Researcher: The target is a helix-turn-helix transcriptional regulator from Pseudomonadota, possibly just one domain of it, and the binder is a nanobody.

Target sequence: MENYSCFALDRTFAALSEPTRRTILNQLVRGQEVTVTELARHLPIKLPTVLKHLNVLTQAGLVEREKRGRTVRVRLTPDPLKEAADWLTRYEGFWTQSLDRLTEIAEAREDAKRSSERKSPPKARGRS

Starting nanobody: EVQLVESGGGLVQAGGSLRLSCVASGIDSESYFQAWYRQPPGNERDWVATILFRSTFYADSVKGRFTVSRDNAKNTLYLQMNSLEPEDTATYYCWDQKHRIWGQGTLVTVSS

Modelled complex:
């Protein structure tokens, strides 16, 4: 945990910034391994493009691929998602501790576009 | 040895509710990626719901009716099933992704 660099977090967010890669991850939240062929069947893109997305996800540590004979199996490795979520949650405590500030924003008649979606306070960890 | 044991299945009328449990034994504290599947009679096993850390995910057919949750102190995964329909009739299995194991299944029958 301590040794997660800004490069690892950068790779995670970069991998998540693309809708097809998020769709791939959503299929993998079911928990079982799937073959690359099964994964590609549910996507409106061709296999070479699926493989490029899987390479990005693999480089970010979000999936693992394992060759079993003539098939390649894909599984979700969610630790980088947890680290990204923990990073985001760190800022949640700022907003939670500013409960009066949320009321103040709503009363200011400026865009009260942000309803507070309260979450647990962020975990205490460094900014790496 | 890691094992998963489902319970709570049974016969229920349409519109009713059931709560399934899946107790894990021999698993250490890192069982954060677990799912429910179901196998309707004569069909393949279908995904129902997943819990991943604190996040939950649901198949479209069960959204709003089913809730997956986990009690880490009891090492138990739950599936609360409300507004049950006859098409929910199936054997329900829990799955632990880390250990790649299935439970034995618990039968849910929803009568009209």
């Amino acid at each position: 945990m301590e040794n997660y660099s800004c490069f690892a977090l950068d790779r995670t967010f970069a991998a998540l910034s693309e809708p097809t890669r998020r769709t791939i991850l959503n299929q993998l939240v079911r928990g079982q391994e799937v073959t690359v062929t099964e994964l590609a069947r549910h996507l409106p893109i061709k296999l070479p493009t699926v493989l490029k997305h899987l390479n990005v996800l693999t480089q970010a540590g979000l999936v693992e691929r394992e060759k079993r004979g003539r098939t390649v199996r894909v599984r979700l490795t969610p630790d980088p998602l947890k680290e990204a979520a923990d990073w985001l949650t760190r800022y949640e405590g700022f907003w939670t501790q500013s409960l009066d500030r949320l009321t103040e924003i709503a009363e200011a008649r400026e865009d009260a576009k942000r309803s507070s979606e309260r979450k647990s306070p962020p975990k205490a960890r460094g900014r790496s | 040895e890691v094992q998963l044991v489902e319970s709570g299945g049974g016969l229920v009328q349409a519109g009713g509710s059931l709560r399934l449990s899946c107790v894990a034994s021999g698993i250490d504290s890192e069982s954060y990626f677990q799912a429910w599947y179901r196998q309707p009679p004569g069909n393949e096993r279908d995904w129902v719901a997943t819990i991943l850390f604190r996040s939950t995910f649901y198949a479209d057919s069960v959204k709003g009716r089913f809730t997956v949750s986990r009690d880490n102190a009891k090492n138990t995964l739950y599936l609360q099933m409300n507004s049950l329909e006859p098409e929910d009739t199936a054997t329900y299995y829990c799955w632990d992704q880390k250990h790649r194991i299935w439970g034995q299944g618990t039968l849910v029958t929803v009568s009209s």

Where do they meet?

Modeller: The site joins a helix end and loop, around target Val29 to Glu33, with a strand and helix from Arg75 to Thr89. Numbering is sequential along each chain, not an antibody scheme. Every structure and outcome here is a prediction, not a measurement.

Researcher: What does the first step, Ala35Glu in CDR1, do?

Modeller: It gives a large predicted loss. Alanine only grazes target Arg30, and with glutamate the nanobody has no reliable placement. There may be too little room, despite the complementary charge.

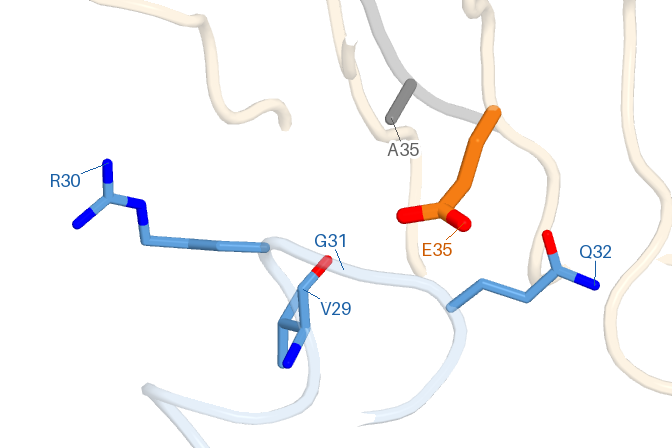
Ala35Glu near target Arg30 and Gly31, with the old side chain gray, the new one orange and target residues blue. Here and below, any dashes link polar atoms that lie close in one sampled model; the text goes by what most predictions agree on, which may be fewer bonds.

Researcher: And Tyr32Leu + Lys98Gly, in CDR1 and CDR3?

Modeller: The pair outperforms the start in silico and becomes the baseline. Tyrosine hydrogen-bonds to target Asp79, whereas leucine packs against Pro78, Asp79 and Lys82, probably suiting their hydrocarbon portions. Binder Lys98 has no stable contact, and glycine just brushes target Arg75. Neither mutation can be credited alone.

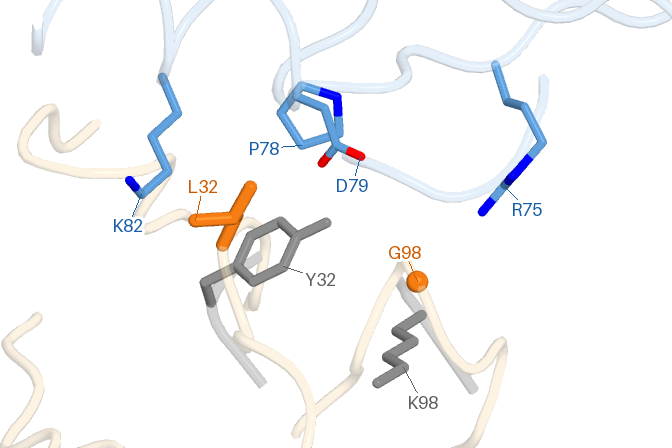
Tyr32Leu + Lys98Gly with target Arg75, Pro78, Asp79 and Lys82.

Researcher: What about Gln97His in CDR3?

Modeller: It is predicted to impair binding. Histidine still hydrogen-bonds to target Arg75 and the Leu76 backbone, but loses glutamine's contacts with Gly31 and the Gln32 backbone. The flexible amide seems better at bridging loop and strand.

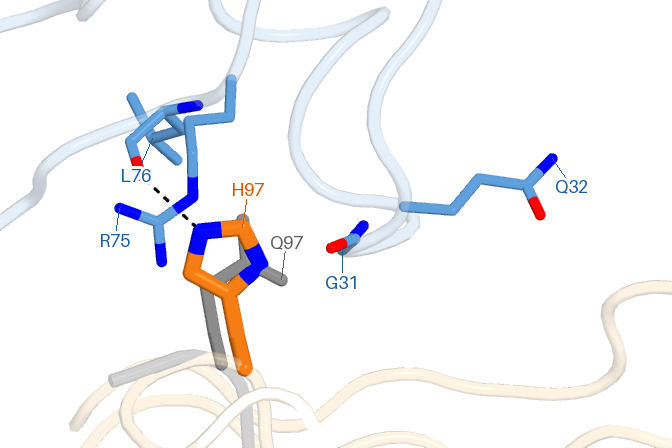
Gln97His with target Gly31, Gln32, Arg75 and Leu76.

Researcher: How does Phe57Met in CDR2 fare?

Modeller: It is far inferior by the score. Phenylalanine rests on target Val29, while the methionine variant has no dependable pose. A flat, rigid ring may matter beyond hydrophobicity alone.

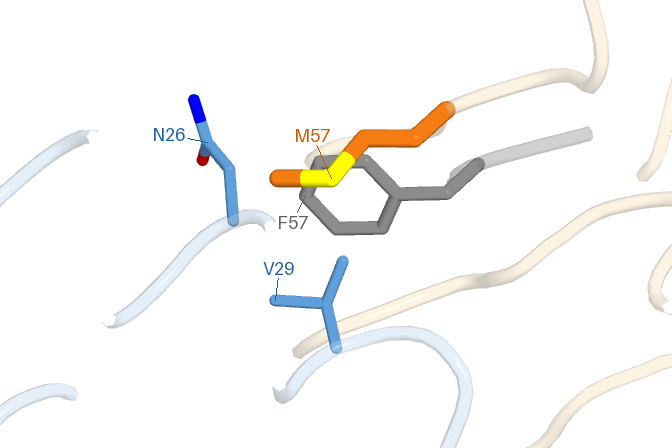
Phe57Met beside target Asn26 and Val29.

Researcher: And Glu30Ser in CDR1?

Modeller: That brings a large predicted loss. Glutamate packs and forms a salt bridge with target Lys82; short, neutral serine holds no contact. Binder Leu32 and Leu52 also leave target Pro78, suggesting the charge pair steadies nearby packing.

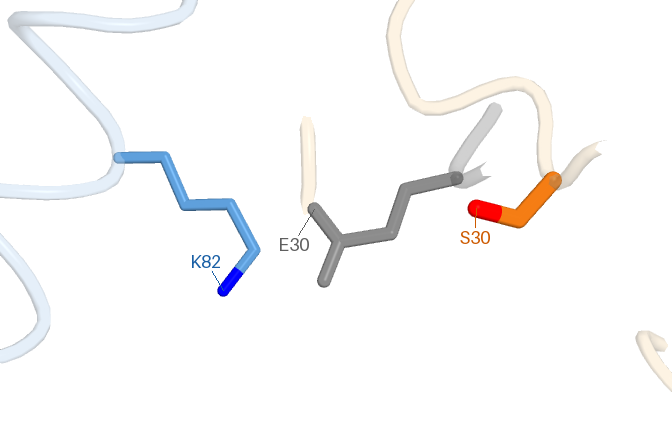
Glu30Ser beside target Lys82.

Researcher: What comes of Leu52Thr + Arg54Glu, both in CDR2?

Modeller: They underperform badly in silico. Leucine covers target Leu76 and Pro78, and arginine skims Thr89; the variant cannot be placed with confidence. Small, polar threonine may suit that hydrophobic patch poorly, but the charge reversal could also contribute.

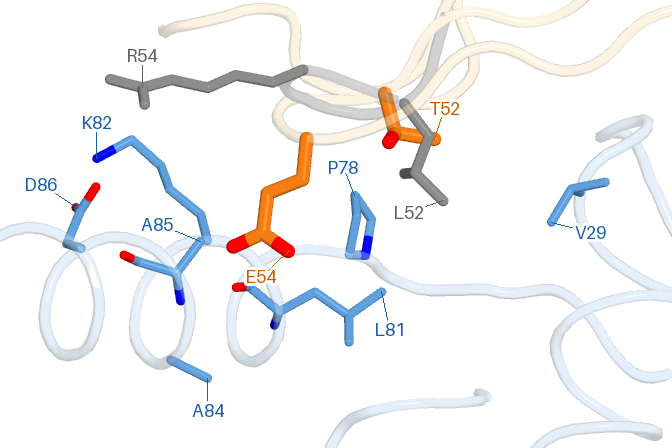
Leu52Thr + Arg54Glu laid onto the baseline pose, near target Pro78, Leu81 and Asp86.

Researcher: And Arg54Gln alone?

Modeller: It is inferior by the score. Arginine's faint contact with target Thr89 disappears, as does packing by binder Leu32 on target Pro78 and binder Phe33 on target Arg30. So faint a direct contact explains little.

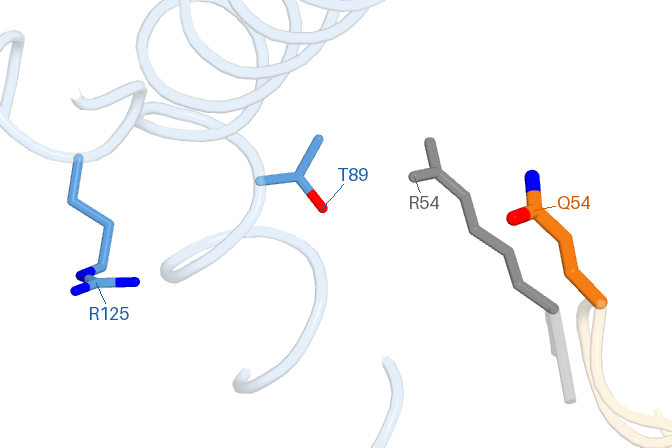
Arg54Gln with target Thr89 and Arg125.

Researcher: What about Phe33Tyr + Phe57Met, spanning CDR1 and CDR2?

Modeller: The predicted loss is large. Binder Phe33 lies against target Val29, Arg30, Gly31, Leu76 and Pro78, but the variant finds no convincing pose. Phe57Met does that alone, so tyrosine's effect is unknown.

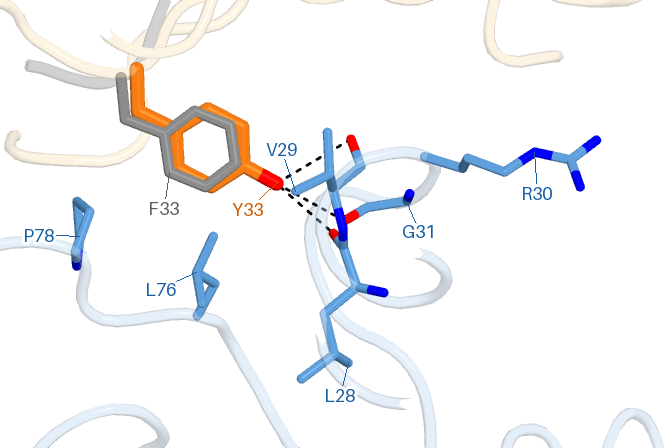
Phe33Tyr among target Val29, Gly31, Leu76 and Pro78.

Researcher: How does Leu52Val do?

Modeller: It underperforms the baseline in silico. Valine keeps target Pro78 but loses Leu76, probably because it is a carbon shorter.

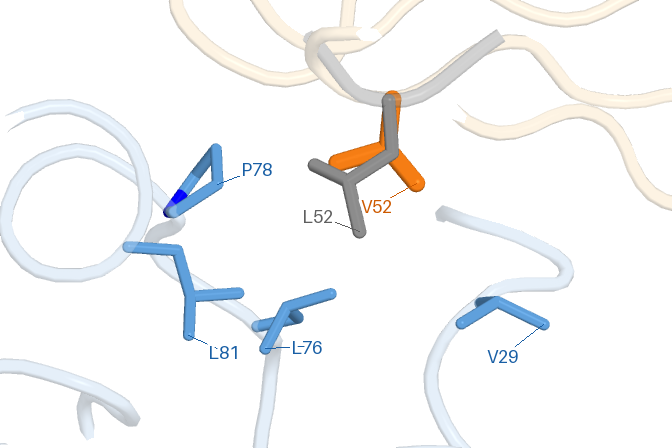
Leu52Val with target Leu76, Pro78 and Leu81.

Researcher: And Leu52Met + Phe57Asn?

Modeller: This step is predicted to impair binding severely. The original residues cover target Leu76, Pro78 and Val29, and no trustworthy pose remains to show new contacts. Losing the ring is a plausible cause, though not isolated here.

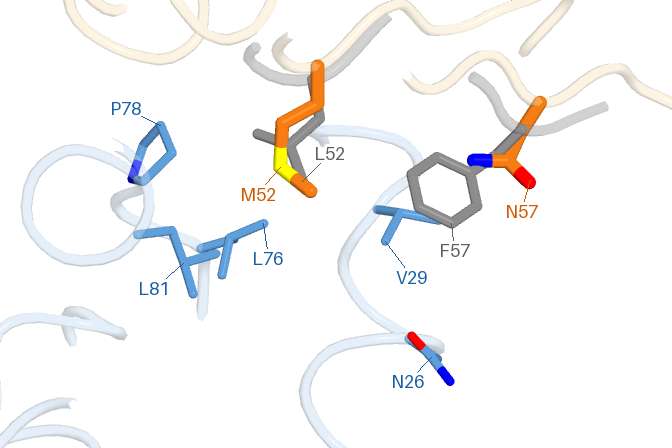
Leu52Met + Phe57Asn with target Val29, Leu76 and Pro78.

Researcher: What does Gln97Ile do?

Modeller: It is far inferior by the score. The pose shifts, with isoleucine against target Val29 and Pro78. Its side chain cannot make glutamine's hydrogen bonds to the target backbone, which may help position the nanobody.

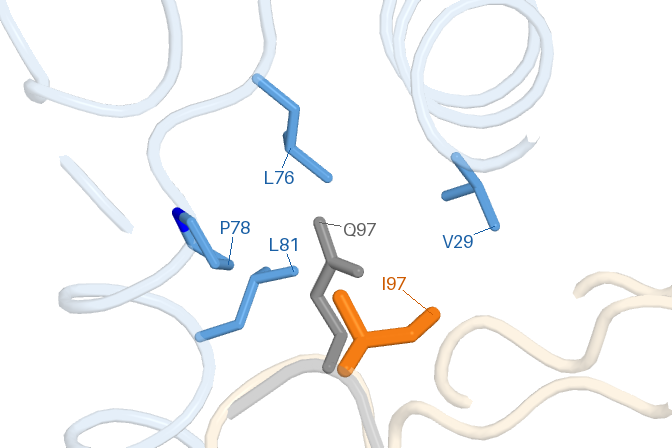
Gln97Ile near target Val29 and Pro78, with the old binder laid onto the new pose.

Researcher: And Leu32Ile in CDR1?

Modeller: The result is a predicted loss. Leucine's packing on target Pro78, Asp79 and Lys82 shrinks to a glancing touch on Pro78. These side chains are isomers, so branching probably matters.

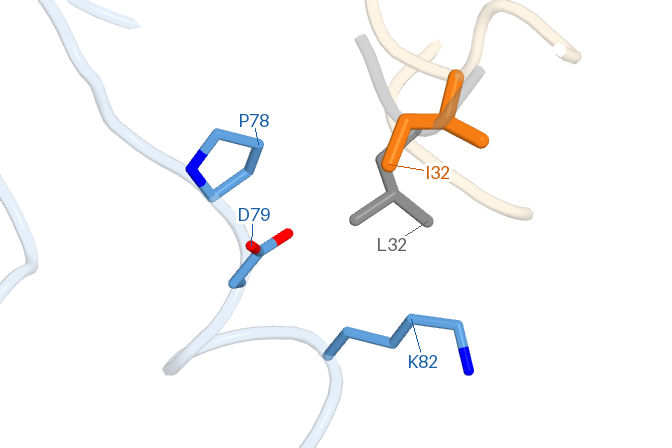
Leu32Ile with target Pro78, Asp79 and Lys82.

Researcher: What about Phe33Ile + Phe57Arg?

Modeller: They underperform heavily in silico. Both rings contact target Val29, and without them the placement is uncertain. Charged arginine may be a poor partner for valine, but the two effects cannot be separated.

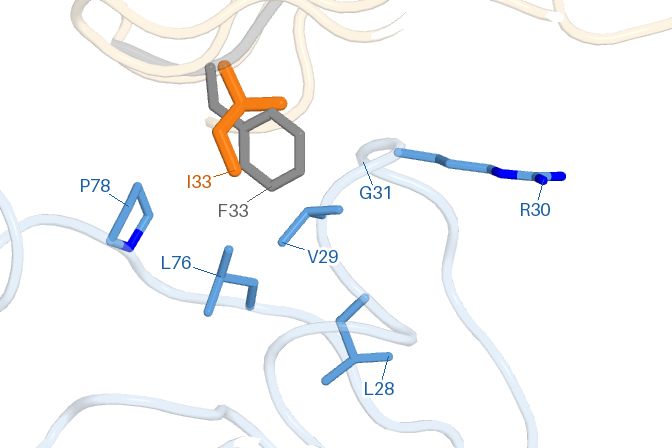
Phe33Ile among target Val29, Gly31, Leu76 and Pro78.

Researcher: How does Ala35Asp fare?

Modeller: It gives a large predicted loss. Alanine sits just within reach of target Arg30, and aspartate, like glutamate, leaves no reliable pose. Either added bulk or a buried charge could be responsible.

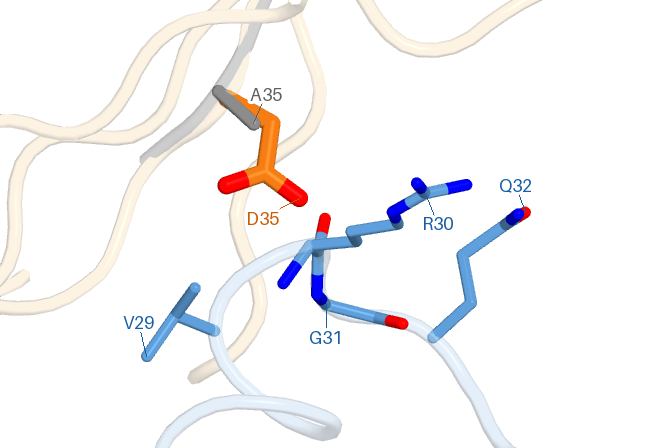
Ala35Asp laid onto the baseline pose, near target Arg30 and Gly31.

Researcher: And Phe33Leu?

Modeller: It is predicted to improve binding and joins the baseline. Leucine keeps only target Val29 and Gly31, and binder Gln97 loses its bond to target Gln32. However, Trp95 in CDR3 regains packing and a backbone hydrogen bond at target Gly31. The smaller side chain may let that loop settle against the tryptophan.

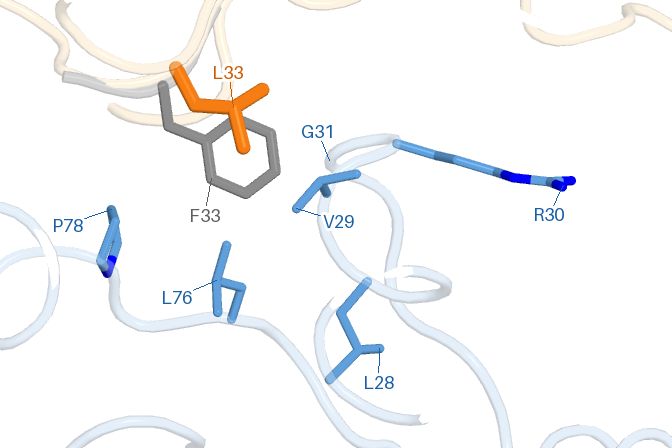
Phe33Leu among target Val29, Gly31, Leu76 and Pro78.

Researcher: What about Phe53Val in CDR2?

Modeller: It is superior by the score and is carried forward. Phenylalanine contacts target Lys82 and Ala85; valine contacts Leu81 and Lys82. Binder Leu52 gains target Leu76 and Leu81, and binder Arg54 gains Ala85, although Leu33 leaves target Val29. Less bulk may let CDR2 approach the helix.

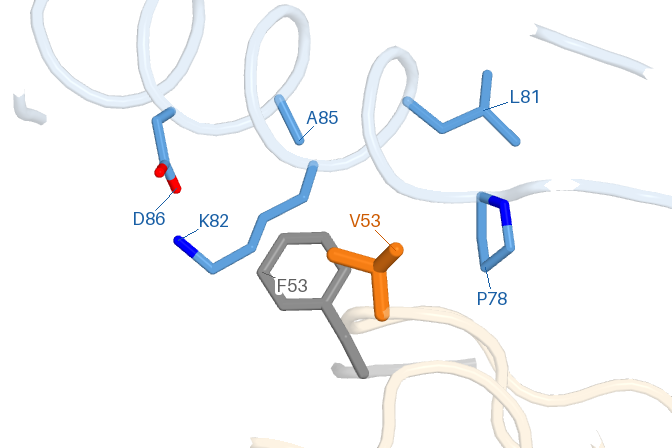
Phe53Val with target Leu81, Lys82 and Ala85.

Researcher: And Leu33Val + Val53Leu?

Modeller: Together they bring a large predicted loss. Position 33 trades target Gly31 for Pro78, while position 53 keeps its partners. Binder Leu32, Leu52 and Arg54 lose target Asp79, Pro78 and Ala85, respectively. Either mutation could be disturbing the fit.

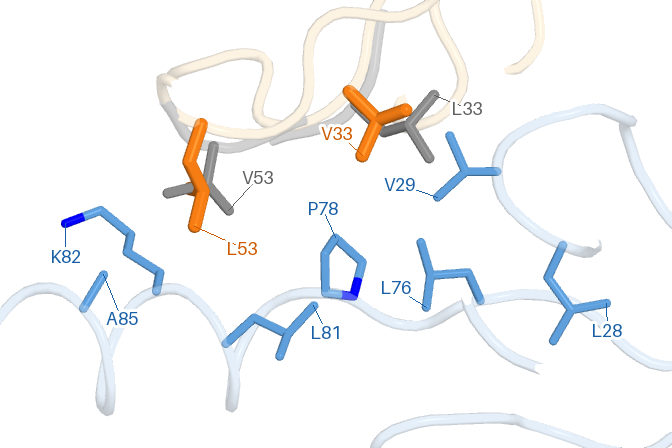
Leu33Val + Val53Leu with target Pro78, Leu81 and Lys82.

Researcher: How about Arg54Glu + Arg100Tyr, in CDR2 and CDR3?

Modeller: The pair underperforms in silico. Neither new residue makes a lasting contact. Tyrosine removes a positive charge near target Arg68 and Arg75, but glutamate forfeits packing on target Ala85 and a salt bridge to Asp86. That cost may outweigh any relief of repulsion.

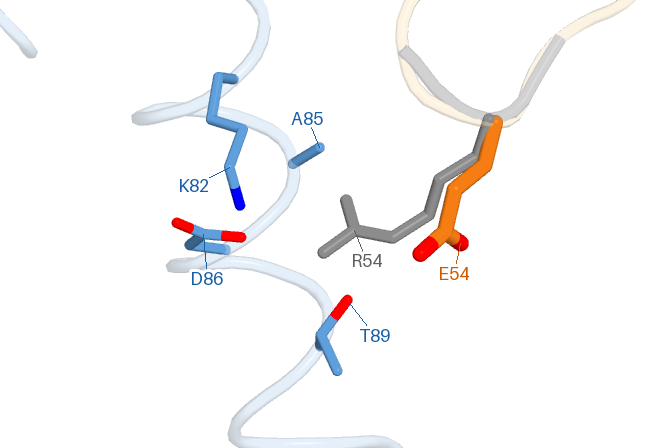
Arg54Glu with target Lys82, Ala85, Asp86 and Thr89.

Researcher: And Leu33Met?

Modeller: It is about level by the score, so leucine stays. Methionine exchanges target Gly31 for Val29, Leu76 and Pro78, and binder Tyr37 and Gln97 gain hydrogen bonds. Binder Trp95 loses its hold on Gly31, so the changes appear to cancel.

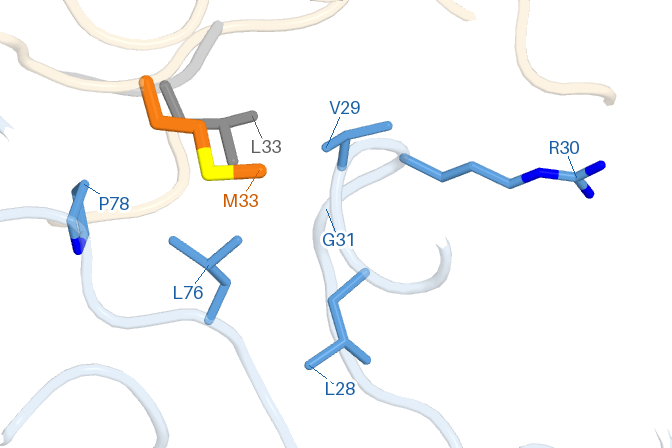
Leu33Met among target Val29, Gly31, Leu76 and Pro78.

Researcher: Which design is best overall?

Modeller: The one carrying Tyr32Leu + Phe33Leu + Phe53Val + Lys98Gly. It far outperforms the start in silico, with a confidently predicted interface.

Final sequence: EVQLVESGGGLVQAGGSLRLSCVASGIDSESLLQAWYRQPPGNERDWVATILVRSTFYADSVKGRFTVSRDNAKNTLYLQMNSLEPEDTATYYCWDQGHRIWGQGTLVTVSS

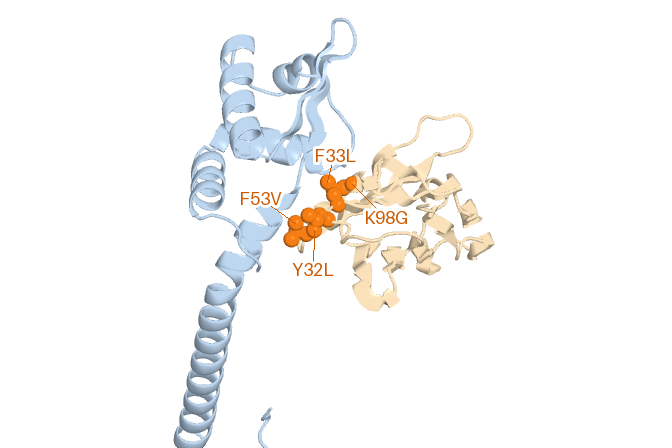
The final complex, with the target pale blue, the binder pale orange and side chains that differ from the start as orange spheres.

Researcher: What does this target want from a binder?

Modeller: Along the target's helix, the predictions favor aliphatic side chains of particular shapes: binder Leu32, Leu52 and Val53 against the surface around Pro78, Leu81 and Lys82. Complementary charges flank them, with binder Glu30 near target Lys82 and binder Arg54 paired with target Asp86.

At the target's loop, they favor binder Phe57 on Val29, leucine or methionine at 33, and Gln97 reaching across to the target's Leu76 backbone. Binder Tyr37, Thr50 and Trp95 hydrogen-bond to the loop's backbone, and Trp47 rests on target Arg30, though no step tests those positions.

They argue against acidic residues at binder position 35, replacing the ring at 57 or the amide at 97, removing the charges at 30 and 54, and beta-branched side chains at 32 or 52.